Researcher: The target is BolA-like protein 3 from Perkinsus olseni: MSVQQEVERRAREHFTSATAIDVVDMGSECSGAKLALLVVDPSFEGMPTIKRHREVQGVMKDLLDSGELHALSLQTLTPAQWEKKQAQ

The starting nanobody, numbered sequentially along its chain: QVQLVESGGGLAKPGGSLRLSCVATGTISRNYAMGWYRQAPGKDRELVAEIRSSGSINYADSVKGRFTISRDDAKNAVYLQMSDLKSEDTAVYYCNIRLLELRGGLIDGTDYWGQGTRVTVSS

A model of the two together, with the target as the first chain:
Amino acid sequence: MSVQQEVERRAREHFTSATAIDVVDMGSECSGAKLALLVVDPSFEGMPTIKRHREVQGVMKDLLDSGELHALSLQTLTPAQWEKKQAQ
Amino acid sequence: QVQLVESGGGLAKPGGSLRLSCVATGTISRNYAMGWYRQAPGKDRELVAEIRSSGSINYADSVKGRFTISRDDAKNAVYLQMSDLKSEDTAVYYCNIRLLELRGGLIDGTDYWGQGTRVTVSS
Repeated sequence: MSVQQEVERRAREHFTSATAIDVVDMGSECSGAKLALLVVDPSFEGMPTIKRHREVQGVMKDLLDSGELHALSLQTLTPAQWEKKQAQ
Repeated sequence: QVQLVESGGGLAKPGGSLRLSCVATGTISRNYAMGWYRQAPGKDRELVAEIRSSGSINYADSVKGRFTISRDDAKNAVYLQMSDLKSEDTAVYYCNIRLLELRGGLIDGTDYWGQGTRVTVSS
């Protein structure tokens, strides 16, 4: 299982009510994966972005610490924020 | 632009089977998710099954073990084999493709939807 598939699997296990979870390979010339992750989840309502990111990074901590996941670009939105972005 | 053409819906009895097909035409990005959502009257649209460009497959808990999604890369097509159908599977089934692009290191996703095909499961 690739690092990308593992990140997706962990995100889906943790955010069971998410309306969207997407992982995209950012392209890397070095060892370790460089990924972008979008999570759209109702649990983020009322939660500051730094706390949202800490939660996601916690889910991926050993992958980040080992360097298997070299970089993780995060976008964490509520469903309302996602709908507003889609309307634009 | 992407266009989706769905087929295969209809009437089934409980325990029966149906196969849905969806063909995508147009420009498809390197990263995408393609699959099926459904909507029963008075309910929100829910994911049924999806297959991603990475090869990852996801199913709703309610259909695991009964439905199988597959892909034909040559045709840009996905198929949903529905077995052991139940009355709660009654819904309009929509093919979806979400094209995924990177903009400034963030994911920019665009959804395309089919017209929907009705599946009715009744005794």

Modeller: Every structure and binding outcome here comes from computation, not experiment.

Researcher: The first trial swaps R to Y at position 30 and L to F at position 100. Does the binder hold on any differently?

Modeller: Yes, it is predicted to lose some hold. In CDR1, Y30 gains packing against target D25, while in CDR3, F100 meets target D22 and V24 as leucine does. However, binder R98 loses its salt bridge to D22, perhaps disturbed by the bulkier ring. The starting design remains the incumbent.

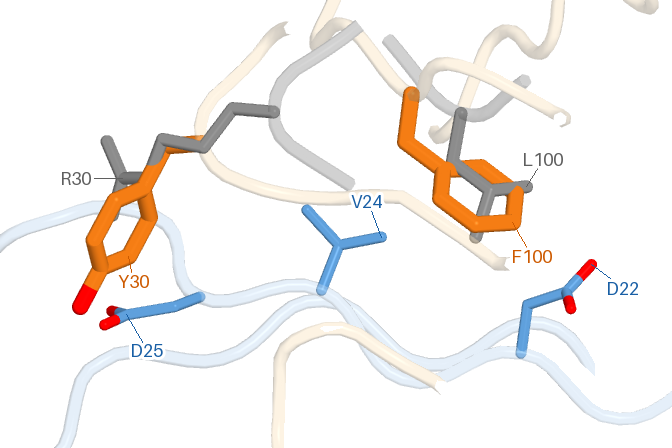
R30Y and L100F beside target D22, V24 and D25, with old side chains gray, new ones orange and target residues blue. Each close-up shows one of several predicted models, with close polar atoms joined by dashes; the text follows the consensus of the predictions, so the two can differ.

Researcher: Which way does affinity shift with N to L at position 58 and R to Y at position 98?

Modeller: Downward, by prediction. In CDR2, N58 hydrogen-bonds to target E8 and R12, whereas leucine only grazes R12. Tyrosine lacks the charge to replace R98's salt bridge with target D22. Either loss could matter.

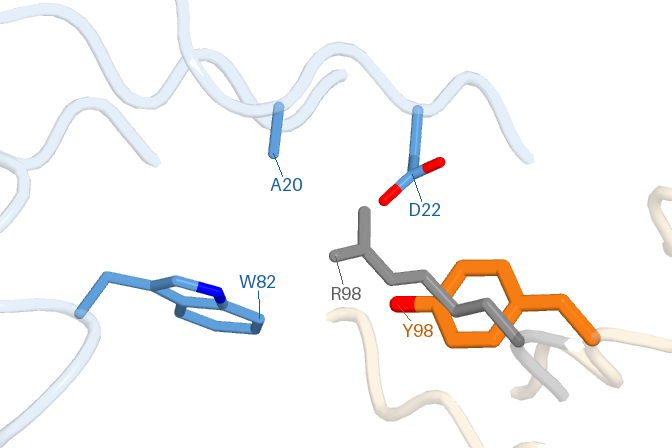
R98Y with target A20, D22 and W82.

Researcher: Do G to Q at position 55 and N to F at position 58 strengthen binding?

Modeller: Yes, modelled binding strengthens, making this the incumbent. Q55, like glycine, hardly reaches target Q5. F58 gives up asparagine's hydrogen bonds but still lies against target R12, and aromatic rings often suit arginine's flat, charged end. Binder S54 also gains a hydrogen bond to target E8. Neither swap alone can be credited.

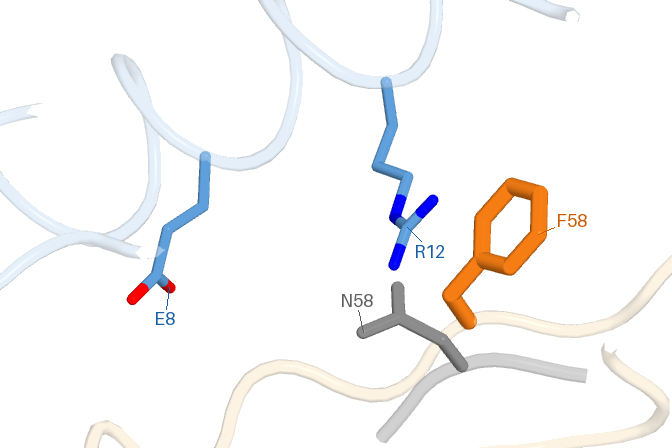
N58F with target E8 and R12.

Researcher: With S to V at position 54 and I to L at position 107, does the hold change?

Modeller: Not really; the predicted hold is similar, so the incumbent stays. Valine loses serine's hydrogen bonds to target Q5 and E8, though binder R52 regains a salt bridge to E8, possibly compensating. In CDR3, L107 keeps most of isoleucine's packing across the target's strands, but loses L37 and the backbone hydrogen bond to Q75.

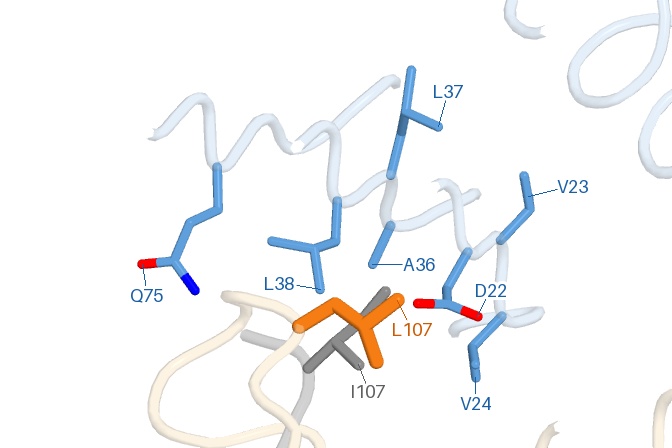
I107L with target D22, V23, V24, A36, L37, L38 and Q75.

Researcher: Where does affinity go with S to N at position 54 and L to Y at position 102?

Modeller: Sharply downward, the prediction says. N54 loses serine's hydrogen bonds. L102 covers target V24 and M26, while tyrosine trades V24 for A36, and binder I107 loses its bond to target Q75. Since the previous trial tolerates losing S54, I suspect the large ring fits this hydrophobic patch poorly.

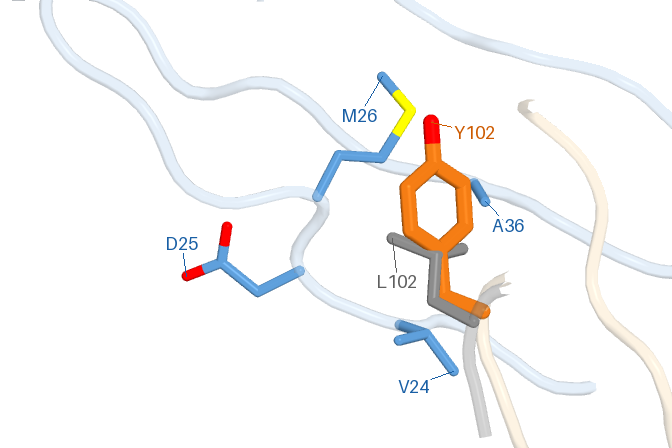
L102Y with target V24, D25, M26 and A36.

Researcher: Is binding stronger with L to S at position 102 and I to L at position 107?

Modeller: No, it is expected to be far weaker, and no reliable bound arrangement emerges. L107 is tolerated earlier, so the likelier cause is small, polar serine replacing leucine's cover over target V24 and M26.

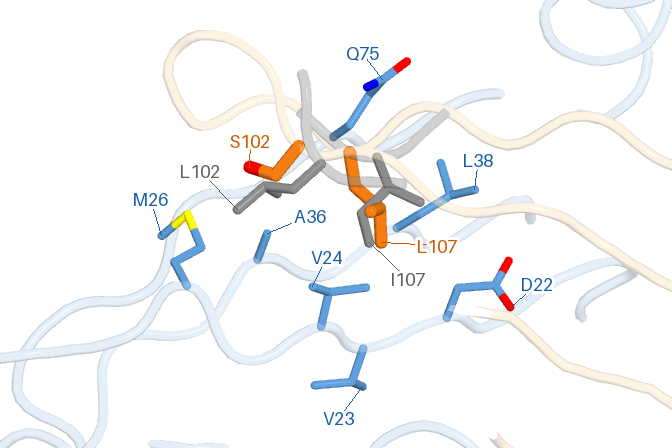
L102S and I107L with target V24, M26, A36 and L38.

Researcher: Does the binder hold differently with M to R at position 34 and G to A at position 109?

Modeller: Yes, it is predicted to hold on better and becomes the incumbent. Position 34 in CDR1 has no lasting target contact before or after. Unlike glycine, A109 in CDR3 rests against target W82, and its backbone hydrogen-bonds to target Q86. That plausibly explains the gain, although an indirect contribution from R34 remains possible.

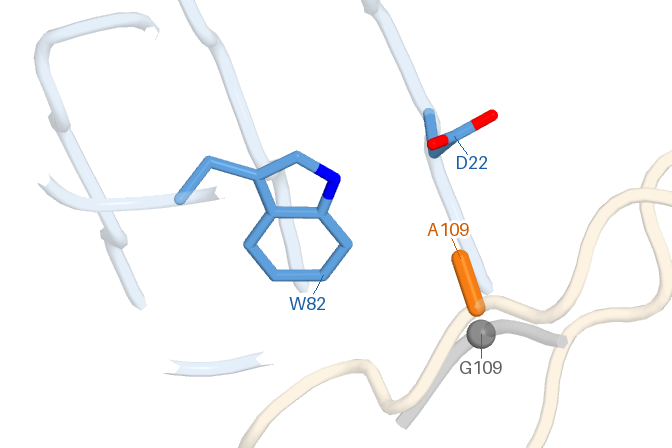
G109A with target D22 and W82.

Researcher: How does affinity move with R to I at position 52 and L to M at position 100?

Modeller: Predicted affinity falls steeply, with no trustworthy placement on the target. The incumbent's R52, in CDR2, forms a salt bridge with target D22, hydrogen-bonds to the I21 backbone and lies against E8. Isoleucine can supply neither polar bond, though replacing L100 over target D22 and V24 may also hurt.

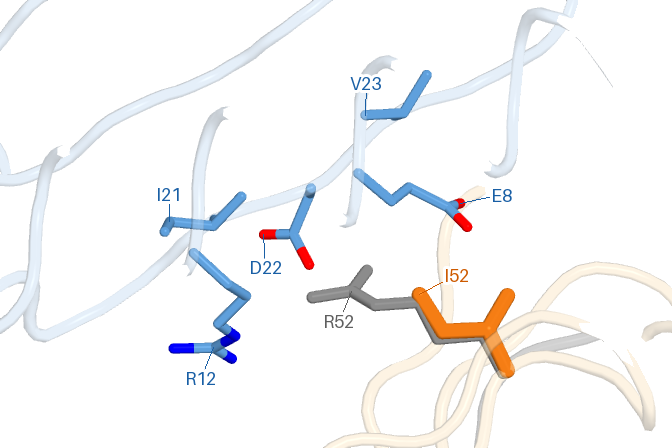
R52I laid onto the earlier design's pose, with target E8, R12, I21 and D22.

Researcher: Do R to W at position 52 and R to N at position 98 tighten binding?

Modeller: No, computed binding is much weaker, and the complex is too uncertain to read contacts from. Both arginines pair with target D22 in the incumbent, so neutral replacements presumably leave that carboxylate without a partner.

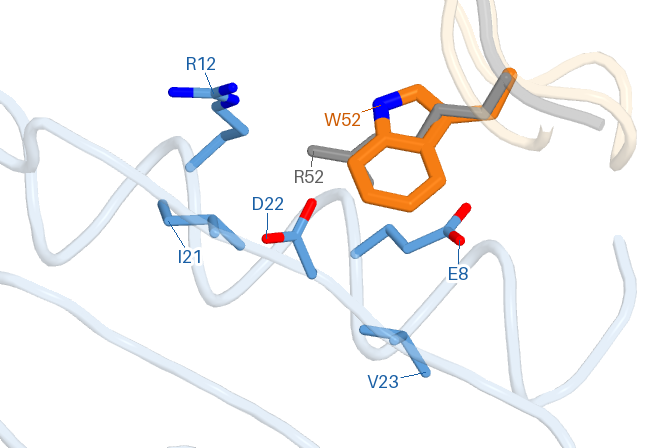
R52W laid onto the earlier design's pose, with target E8, R12, I21 and D22.

Researcher: Is the hold different with S to E at position 56 and L to G at position 106?

Modeller: Yes, the modelled hold is far weaker. In CDR2, serine's hydrogen bond to target E8 gives way to two negative charges close together. In CDR3, glycine removes leucine's packing against target Q75. Binder R52 also loses its bonds to target I21 and D22.

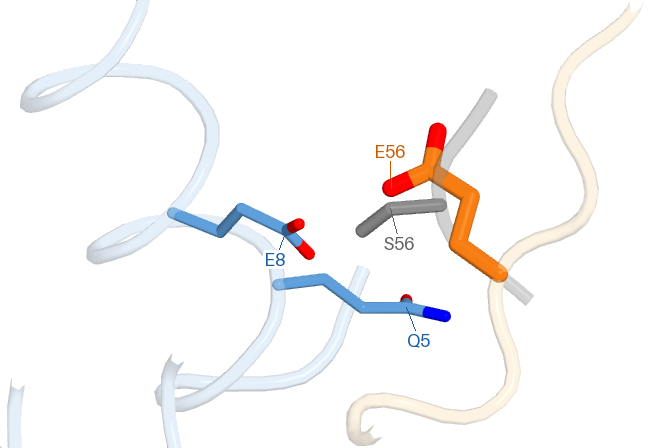
S56E with target Q5 and E8.

Researcher: Which direction do you expect for F to S at position 58 and A to P at position 109?

Modeller: Downward; affinity likely drops. Serine no longer reaches target R12. Proline keeps contact with target W82 and adds L38, but the backbone hydrogen bond to Q86 goes, consistent with proline having no amide hydrogen. The salt bridges from binder E50 to target R12 and binder R52 to target D22 also break.

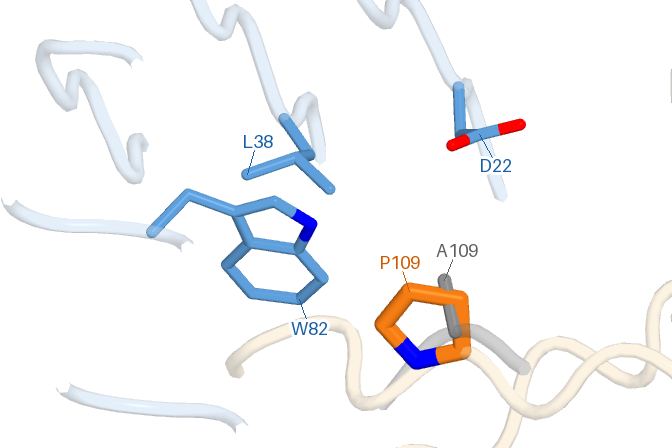
A109P with target D22, L38 and W82.

Researcher: Does binding improve with R to E at position 52 and L to F at position 100?

Modeller: No, it is predicted to weaken greatly, with no dependable binding position. Glutamate would put negative charge near target E8 and D22, inviting repulsion where arginine attracts. F100 may contribute, though the first trial's smaller drop with that swap points toward E52.

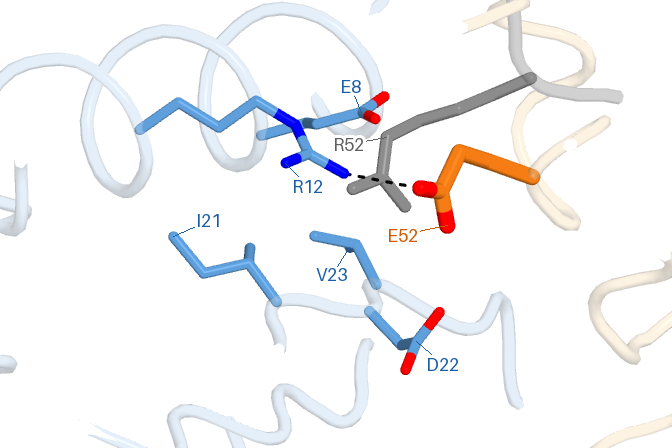
R52E laid onto the earlier design's pose, with target E8, R12, I21 and D22.

Researcher: Do L to A at position 102 and I to L at position 107 alter the hold?

Modeller: Yes, the binder is expected to lose much of it. A102 touches target M26 but no longer V24, while L107 retains most of isoleucine's contacts. Binder E50 and R52 lose their salt bridges too. Alanine is probably too short for this patch.

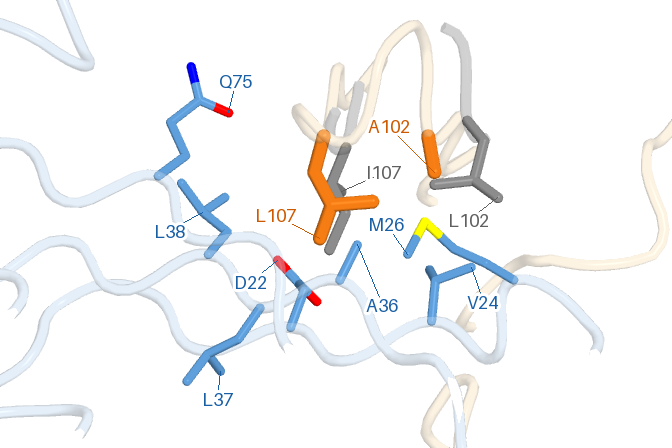
L102A and I107L with target V24, M26, A36, L37 and L38.

Researcher: Where does affinity head with F to E at position 58 and L to I at position 102?

Modeller: Downward, in the model. E58 makes no lasting contact with target R12 despite their opposite charges, and binder E50 and R52 again lose their salt bridges. I102 preserves contact with target V24 and M26, so losing the ring at 58 seems the likelier cause.

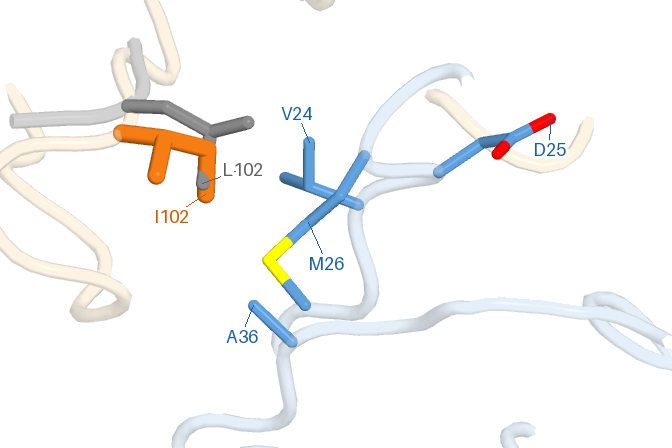
L102I with target V24, D25, M26 and A36.

Researcher: Do E to Y at position 50 and I to A at position 107 strengthen binding?

Modeller: No, predicted binding weakens and the binder shifts position. In CDR2, tyrosine forfeits E50's salt bridge with target R12. A107 sits against target A36, L74 and Q75, leaving behind isoleucine's broad contact with D22, V23, V24, L37 and L38.

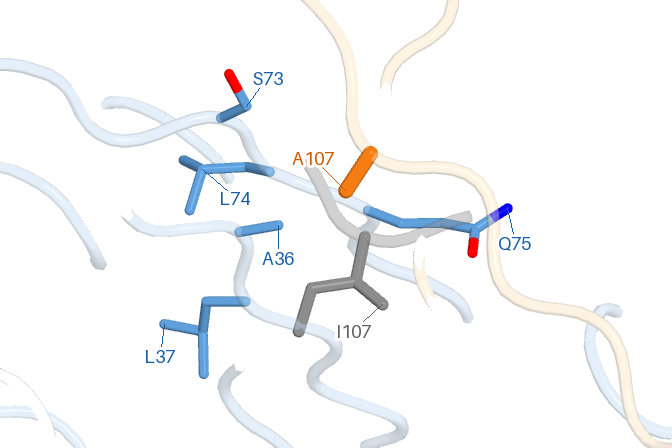
I107A with the old binder laid onto the new pose, beside target A36, L74 and Q75.

Researcher: With R to K at position 98 and L to V at position 106, is the hold any different?

Modeller: Yes, it is predicted to loosen. K98 keeps the salt bridge to target D22, and V106 still meets target Q75. Binder R52 stops packing against target E8, but the contacts do not clearly explain the drop.

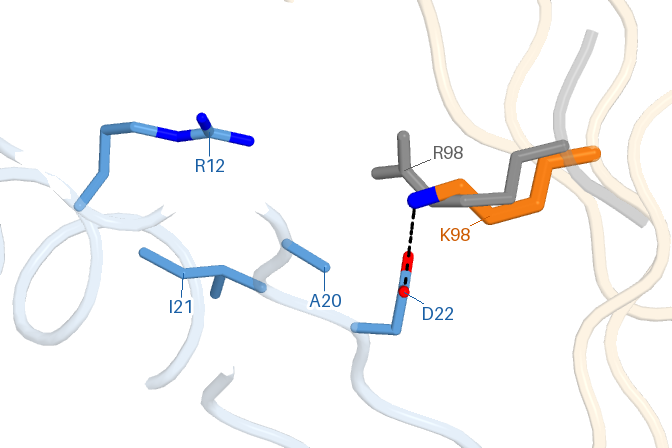
R98K with target R12, A20, I21 and D22.

Researcher: Which design comes out best overall?

Modeller: The incumbent from the seventh trial, with a confidently modelled interface and far better predicted binding than the start. It carries M to R at position 34, G to Q at 55, N to F at 58 and G to A at 109: QVQLVESGGGLAKPGGSLRLSCVATGTISRNYARGWYRQAPGKDRELVAEIRSSQSIFYADSVKGRFTISRDDAKNAVYLQMSDLKSEDTAVYYCNIRLLELRGGLIDATDYWGQGTRVTVSS

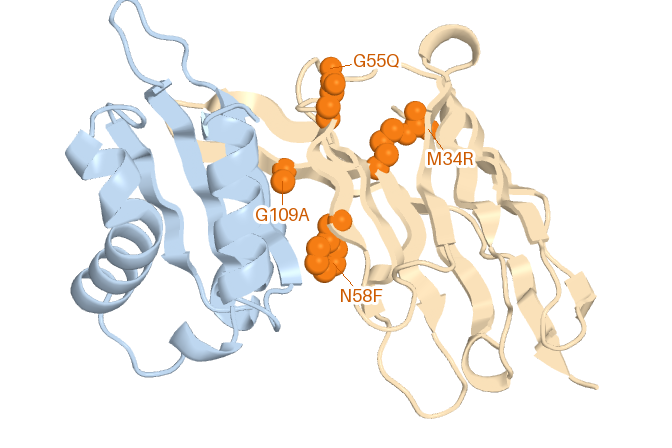
The final complex, target pale blue and binder pale orange, with changed side chains as orange spheres.

Researcher: What does this target want from a binder?

Modeller: Paired swaps make single-position lessons inferences, but the predictions favor charge matching and well-sized hydrophobic packing. Around target D22, they favor arginines at binder positions 52 and 98. Target R12 suits E50 and an aromatic ring at 58, while target E8 suits a small hydrogen-bond donor at 56.

Across the target's strands, they favor medium aliphatic side chains: leucine at binder positions 100, 102 and 106, and isoleucine or perhaps leucine at 107. Alanine at 109 adds contact with target W82 and Q86. They disfavor replacing R52, putting acidic residues near target E8 or D22, using small or aromatic side chains at 102, and trimming 106 or 107.